Fitting a minibinder to a MarR family regulator

The surface this binder covers belongs to a DNA-binding MarR family transcriptional regulator from Actinomycetes. It spans two target helices and the neighboring strands and loops, mixing greasy side chains with glutamates and arginines. Our 77-residue minibinder meets it mainly with helices 1 and 4.

The target sequence: MSTSLEDAVPPRSARGDGATLLYLIKQVELAVRVRLDAVLREDGLTVAQYTALTVLERRPRLTSAQLAKNSFVRAQTMSAVTAELEERGLVFREQDPTHQRRQLLSVTPEGLAALERVLPDVRRIEEQMVSGMSGAQVVGLREALQACRSALGGGLPH

The starting binder: MISEEARRALRRMARRRYRELSPEERAAFREGARIFRSGDEEALERWYERQGPESDAAQLLELYSRFDAELLREVAE

Backbone model:
Amino acid sequence: MSTSLEDAVPPRSARGDGATLLYLIKQVELAVRVRLDAVLREDGLTVAQYTALTVLERRPRLTSAQLAKNSFVRAQTMSAVTAELEERGLVFREQDPTHQRRQLLSVTPEGLAALERVLPDVRRIEEQMVSGMSGAQVVGLREALQACRSALGGGLPH
Amino acid sequence: MISEEARRALRRMARRRYRELSPEERAAFREGARIFRSGDEEALERWYERQGPESDAAQLLELYSRFDAELLREVAE
């Protein structure tokens, strides 16, 4: 269900000082996603494609299921994403030497080049997001978000 | 069949990742790259085992060693 119609009135925080942290996190995520979509479109990438490439840049040789899990998409969605990335030469498949029928995905040099092209614009989104913060506040925000992720069970598999 | 443009982009990406490593991780990466260039596969396997599954240095070496051993030398310089 879309959340756009249900966002008319922000829920109040437990301390009564305004919107809940959950609502604020959602607002920030949506604002980032709109900007990310725009930046990535200029280079012919969807957010799902970009996410898959970033996952593979950190960790090669993933199955499609592992990639889907690490990219927060359903396996069927990732199957279409990887097929298109492979057709464009940005990822490649190789047979798993320990499982004859299992295919492993890795990023190609061209996929890494595509990531490199968008990095400056993606970095500018983060810079804009924190532009009103001191360096100490940015460090604190990163630590707080990591603590929240850990408390909720990690959220991102390896 | 890496194009020259892609090769330059790879070098920039790898160098950025290397600079983001801690001093300890950079030292580990330099050791791993040296072992990789030597061709000593058993030493490389032992090095990977020492790093562990979450090592940024090991992941950087694994990704970029697939494309060009020269890249690894240039990144660590």

Every structure and outcome here is computed, not measured. Each design makes substitutions in the running best, initially the starting binder, and replaces it only by doing better. Substituted residues always belong to the binder, and the partners they touch belong to the target.

1. Keep, cut or indifferent: what is your call on A6D, D56Y and F67W? Ala6 grazes the target's Pro109, Glu110 and Ala113, Asp56 forms a salt bridge with Arg58, and Phe67 rests on Thr108, Pro109 and Leu112. Cut; predicted binding worsens. No reliable pose emerges, but an acid near Glu110 or an oversized ring at 67 could be responsible.

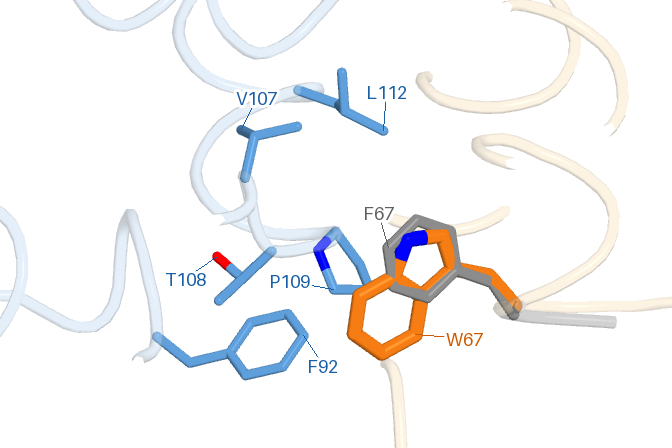
F67W beside target Pro109 and Leu112, with the old side chain gray, the new one orange and target residues blue. Here and below, any dashes link polar atoms that lie close in one sampled model; the text follows the consensus of the predictions, so the two can differ.

2. Do A9I, L10E and F67E make a stronger binder, a weaker one, or neither? Ala9 sits against the target's Ala113 and Glu116, while Leu10 and Phe67 cover Pro109 and Leu112. A weaker one, by prediction. The docking is uncertain, though burying acids against that nonpolar patch would likely be costly.

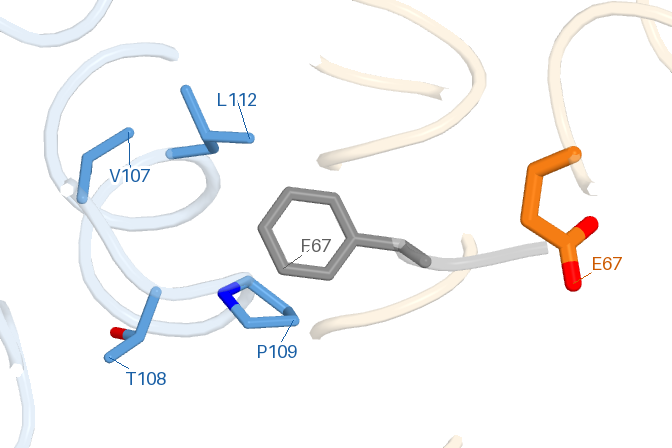
F67E near target Thr108, Pro109 and Leu112.

3. What impact do I2L, D56S and E62V have on binding strength? Ile2 touches the target's Pro109, Asp56 pairs with Arg58, and Glu62 lies on Pro60 and pairs with Arg61. Computed strength is about the same, so the starting binder stays. There is no trustworthy pose to inspect, but those two salt bridges may contribute little.

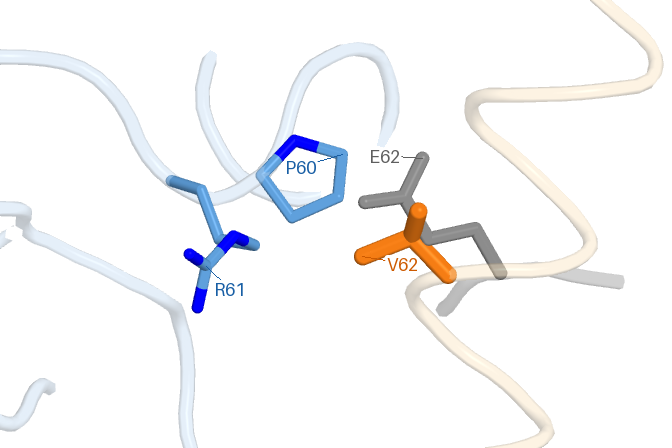
E62V next to target Pro60 and Arg61.

4. Which way do R17K and E62K shift affinity? Arg17, close to the target's Arg58, binds both the side chain and backbone of Glu57; Glu62 pairs with Arg61. Downward; predicted affinity drops. The new contacts are unresolved, though Lys62 plausibly turns attraction to Arg61 into repulsion.

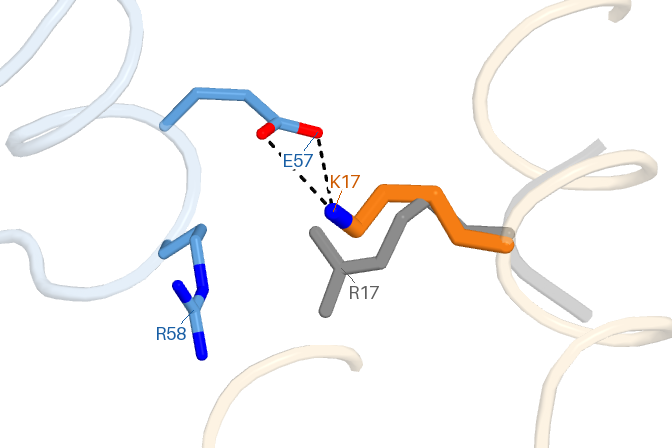
R17K alongside target Glu57 and Arg58.

5. Can I order I2M, M13R and L63Y without worrying about losing binding? Ile2 touches the target's Pro109, Met13 lies against Glu57, Leu115 and Glu116, and Leu63 meets Glu57 and Pro60. Yes, binding is predicted to improve, and this becomes the running best. Met2 stays on Pro109. Arg13 forms a salt bridge with Glu57 and a hydrogen bond to its backbone, Tyr63 hydrogen-bonds to the Val107 backbone, and both touch Leu112. The pose shifts, bringing the binder's Ser3 to target Glu110 and its Glu5 to Ala113 and Arg117, while its Leu10 leaves Leu112 and its Arg16 leaves Leu119. Arginine seems well suited to this acidic spot, though the credit cannot be divided.

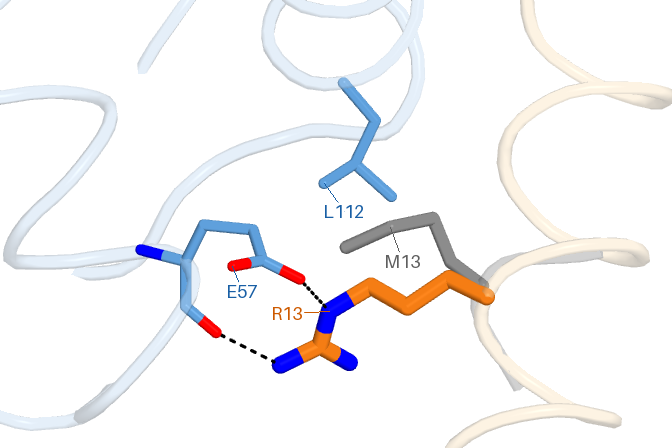
M13R with target Glu57 and Leu112.

6. What is the call on M2Q, R12E and Y63R: keep, cut or indifferent? Met2 touches the target's Pro109, Arg12 pairs with Glu116, and Tyr63 contacts Leu112 and the Val107 backbone. Cut; modelled binding worsens sharply, with no dependable pose. Glu12 probably repels Glu116, and Arg63 brings charge to a largely nonpolar site.

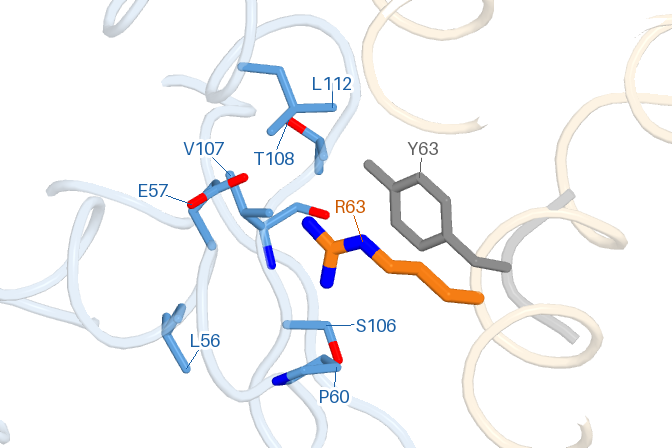
Y63R among target Glu57, Pro60, Val107 and Leu112.

7. Where do M2Q and E5M belong: stronger, weaker or unchanged? Met2 rests on the target's Pro109, and Glu5 touches Ala113 and forms a salt bridge with Arg117. Much weaker, the prediction says. The binder finds no convincing placement, perhaps because it gives up both a greasy contact and a charge pair near its N-terminus.

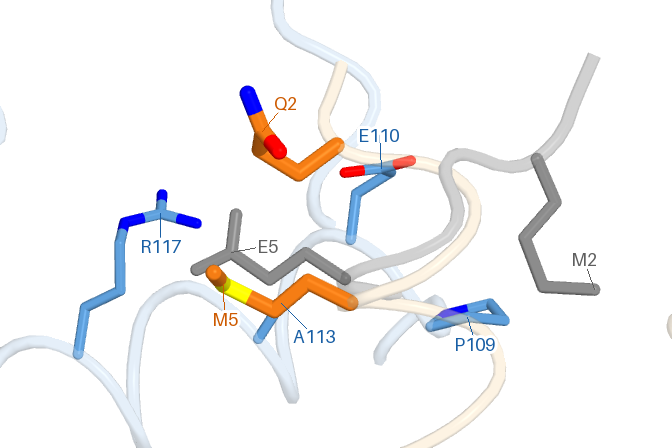
E5M and M2Q near target Pro109, Glu110, Ala113 and Arg117.

8. How do A6I, E62L and Y63L affect binding strength? Ala6 touches the target's Pro109 and Glu110, Glu62 now sits near the like-charged Glu94, and Tyr63 contacts Val107 and Leu112. Predicted strength increases, giving a new running best. Ile6 also reaches Ala113, Leu62 lies on Pro60 and Arg61, and the restored Leu63 fits against Glu57, Pro60 and Val107. The pose shifts again: the binder's Leu10 regains target Leu112, and its Ala9 and Arg12 settle against Glu116, while its Ser3 and Glu5 give up contacts. Fuller nonpolar coverage and the removal of an acid near Glu94 may both help.

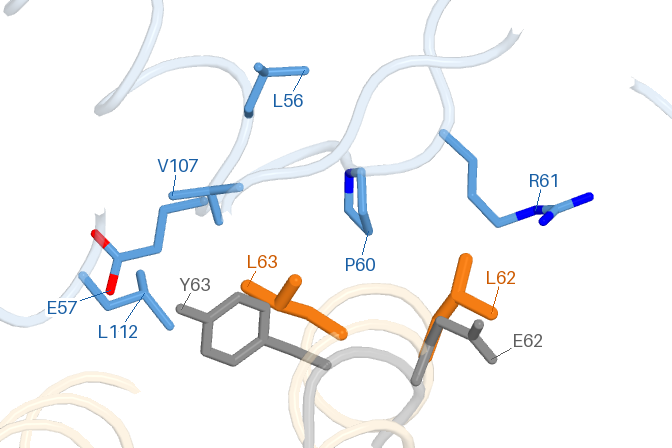
Y63L and E62L against target Glu57, Pro60, Arg61 and Val107.

9. In which direction do R17T, D56S and Y64K move affinity? Arg17 contacts the target's Arg58 and the Glu57 backbone, Asp56 now pairs with Arg59, and Tyr64 hydrogen-bonds to Glu57 while touching Leu112. Steeply downward in the prediction, with the pose left in doubt. D56S was tolerated in design 3, so suspicion leans toward losing the ring at 64 or the reach at 17.

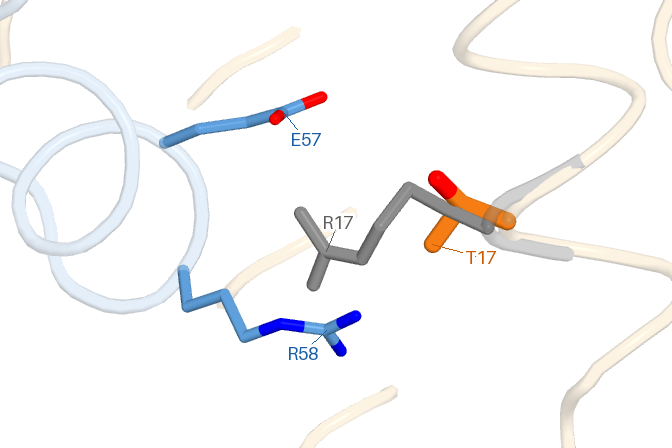
R17T beside target Glu57 and Arg58.

10. Could I order R16Y, E20S and R66A and count on keeping binding? Arg16 pairs with the target's Glu116, Glu20 with Arg58, and Arg66 with Glu94 while leaning on Phe92. No, binding is expected to fall a long way. No clear pose results, and none of the replacements can form a salt bridge, a likely cause.

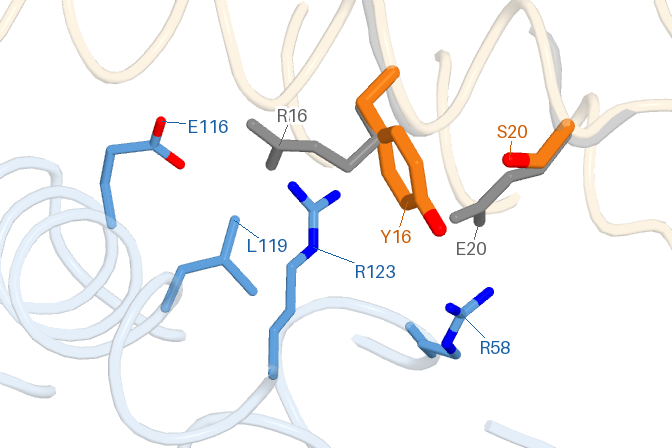
R16Y and E20S near target Arg58, Glu116, Leu119 and Arg123.

11. Would you keep, cut or shrug at L63K, Y64A and R66Y? Leu63 nestles against the target's Glu57, Pro60 and Val107, Tyr64 contacts Glu57 and Leu112, and Arg66 meets Phe92 and Glu94. Cut; computed binding is far worse. The binder docks differently: Lys63 only brushes Glu57, Leu112 and Glu116, Ala64 has no lasting contact, and Tyr66 moves onto Pro109 and Leu112, hydrogen-bonding to the Val107 backbone. These contacts apparently cannot replace helix 4's earlier fit.

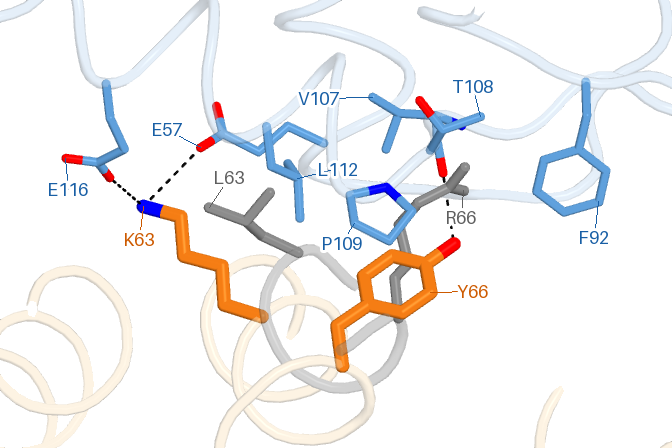
L63K and R66Y with target Glu57, Val107, Pro109 and Leu112.

12. Which bin takes L63S, R66K and F67M: stronger, weaker or no change? Leu63 touches the target's Glu57, Pro60 and Val107, Arg66 contacts Phe92 and Glu94, and Phe67 covers Pro109 and Leu112. Far weaker, as modelled, and without a credible pose. Lysine preserves the charge at 66, but the smaller side chains at 63 and 67 probably leave gaps.

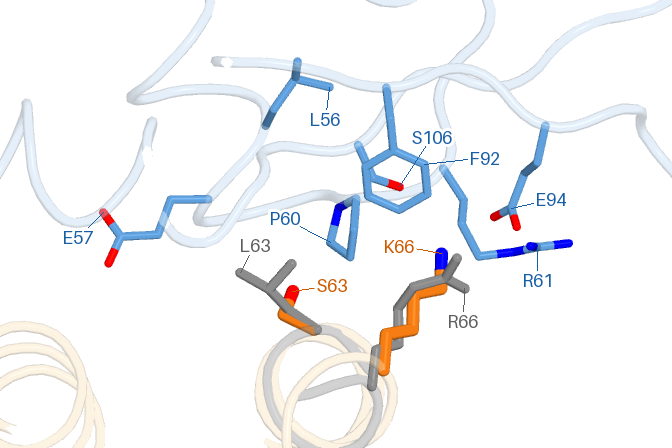
L63S and R66K near target Glu57, Pro60, Phe92 and Glu94.

13. What do R13Y, R17Y and E77R do to binding strength? Arg13 bridges the target's Glu57 and Glu116 while lying on Leu112 and Leu115. Arg17 meets Arg58 and the Glu57 backbone, and Glu77 has no stable partner. Predicted strength decreases greatly. With the docking unsettled, a reasonable guess is that neutral Tyr13 cannot satisfy the glutamates.

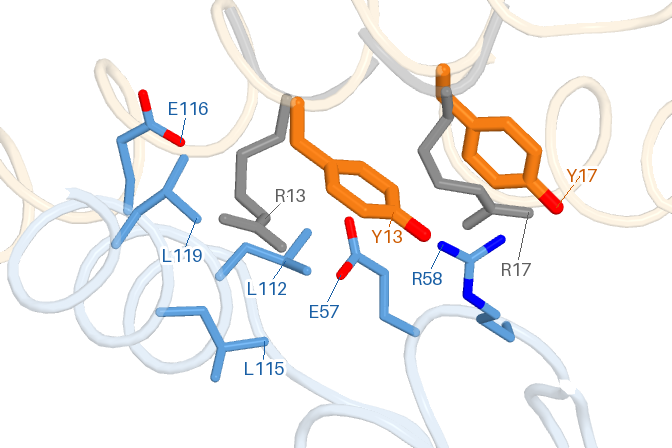
R13Y and R17Y around target Glu57, Arg58, Leu112 and Glu116.

14. Up, down or level: where do R13K, R16E and E20Q send affinity? Arg13 pairs with the target's Glu57 and Glu116, Arg16 with Glu116, and Glu20 with Arg58. Far down, according to the prediction, which yields no firm pose. Lys13 stays positive but may bridge less well than arginine's broad tip, and Glu16 likely repels Glu116.

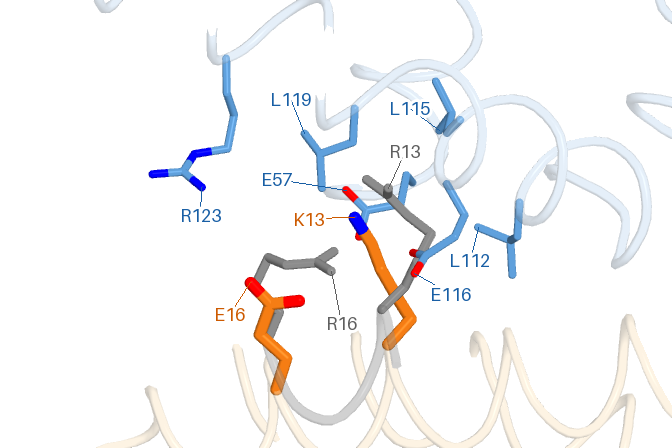
R13K and R16E facing target Glu57, Glu116 and Arg123.

15. Is it safe to order R16E, L63F and R66Y? Arg16 pairs with the target's Glu116, Leu63 touches Glu57, Pro60 and Val107, and Arg66 pairs with Glu94. No, modelled binding drops heavily, and the pose is unreliable. Tyrosine at 63 was acceptable in an earlier pose, so losing the arginines seems a likelier cause than the ring.

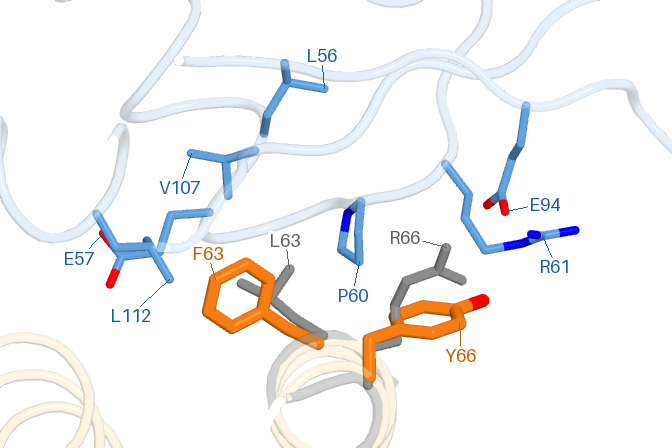
L63F and R66Y near target Pro60, Arg61, Glu94 and Val107.

16. Are A9N and R66N a keep, a cut or a matter of indifference? Ala9 sits against the target's Ala113 and Glu116, and Arg66 contacts Phe92 and Glu94. A cut; predicted binding is much worse. No placement is dependable, but asparagine may crowd position 9 and lacks arginine's reach and charge at 66.

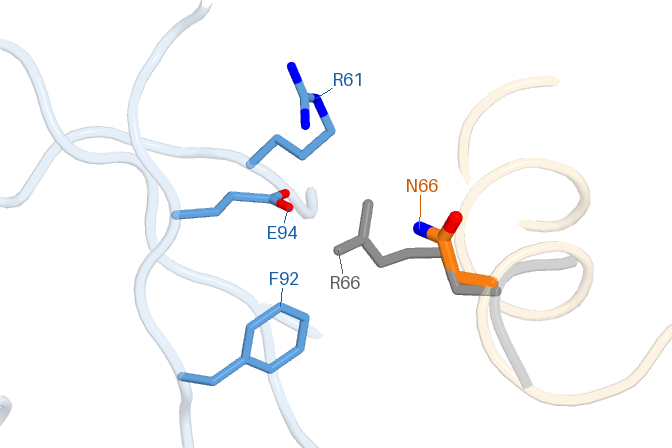
R66N beside target Arg61, Phe92 and Glu94.

17. How would you sort L10Q, R66G and F67L: stronger, weaker or the same? Leu10 and Phe67 share the target's Pro109 and Leu112, while Arg66 meets Phe92 and Glu94. Much weaker by computation, with no settled pose. The nonpolar patch probably loses cover, and glycine both removes a salt bridge and may loosen helix 4.

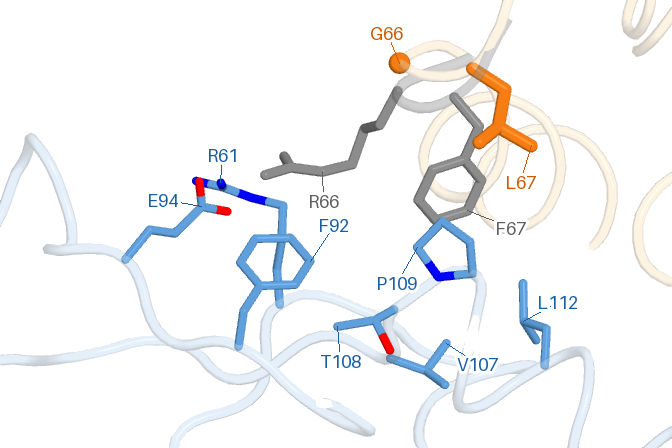
F67L and R66G near target Phe92, Glu94, Pro109 and Leu112.

18. What effect do R11L and R17F have on binding strength? Arg11 makes no consistent target contact. Arg17 hydrogen-bonds to the target's Glu57 backbone and presses against the like-charged Arg58. Predicted strength increases greatly, making this the running best. Leu11 also stays clear of the target, while Phe17 lies against Arg58. The ring plausibly replaces repulsion with favorable packing, though Leu11 could help indirectly. Tyrosine at 17 fared poorly in design 13, but that design also lost Arg13.

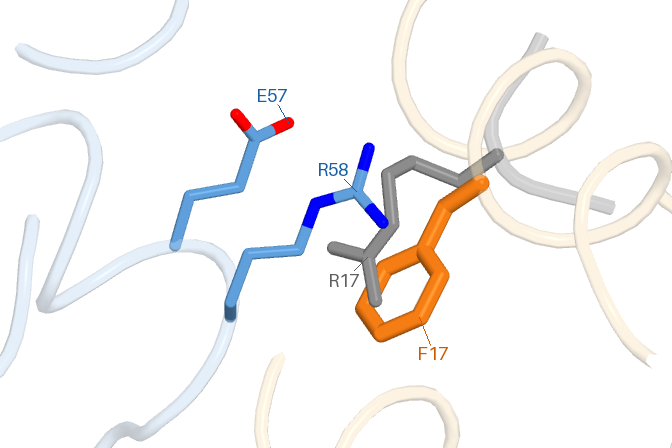
R17F with target Glu57 and Arg58.

19. Which way does affinity go with I6G, R13D and Y64D? Ile6 covers the target's Pro109, Glu110 and Ala113, Arg13 bridges Glu57 and Glu116, and Tyr64 contacts Glu57 and Leu112. Sharply downward in the prediction. No believable pose forms, likely because both aspartates face acidic Glu57 and glycine offers nothing to pack with.

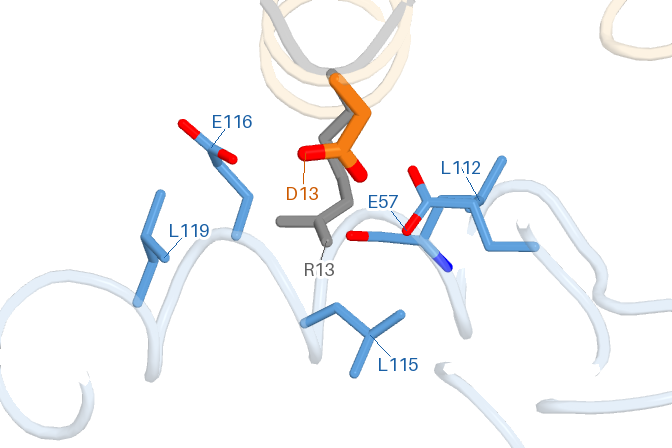
R13D among target Glu57, Leu112, Leu115 and Glu116.

The best overall is design 18, which is predicted to bind far better than the start and has a confidently modelled interface. It carries I2M, A6I, R11L, M13R, R17F and E62L.

Its sequence: MMSEEIRRALLRRARRFYRELSPEERAAFREGARIFRSGDEEALERWYERQGPESDAAQLLLLYSRFDAELLREVAE

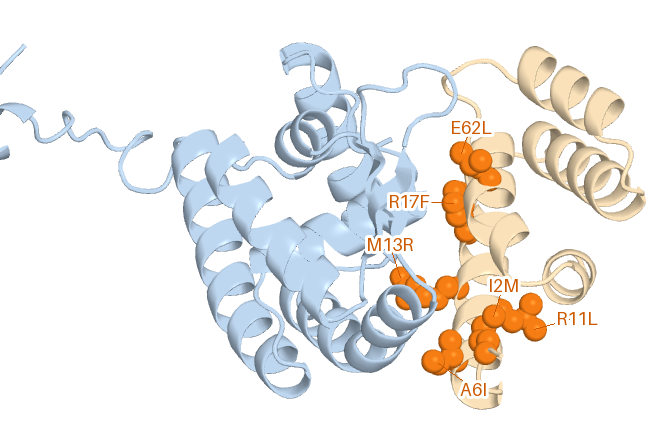
The whole final complex, with the target pale blue, the binder pale orange and side chains that differ from the start as orange spheres.

So what does this target want? Substitutions always came in groups, so preferences at single positions remain inferences. The predictions favor nonpolar cover around the target's Pro109 and Leu112, supplied by the binder's Ile6, Leu10 and Phe67, with a small Ala9 against target Ala113. Along helix 4, they favor leucines at 62 and 63 over target Pro60, and a tyrosine at 64 that touches Leu112 and hydrogen-bonds to Glu57.

They also favor arginines facing the target's acids: binder position 13 between Glu57 and Glu116, positions 12 and 16 at Glu116, and position 66 at Glu94. The target's Arg58 appears best met by phenylalanine at 17 and glutamate at 20. The things to avoid, on these predictions, are acids at 12, 13 or 16, charged or small polar side chains at 10, 63, 64 or 67, and giving up Arg66, since every design that replaces it is computed to bind far worse.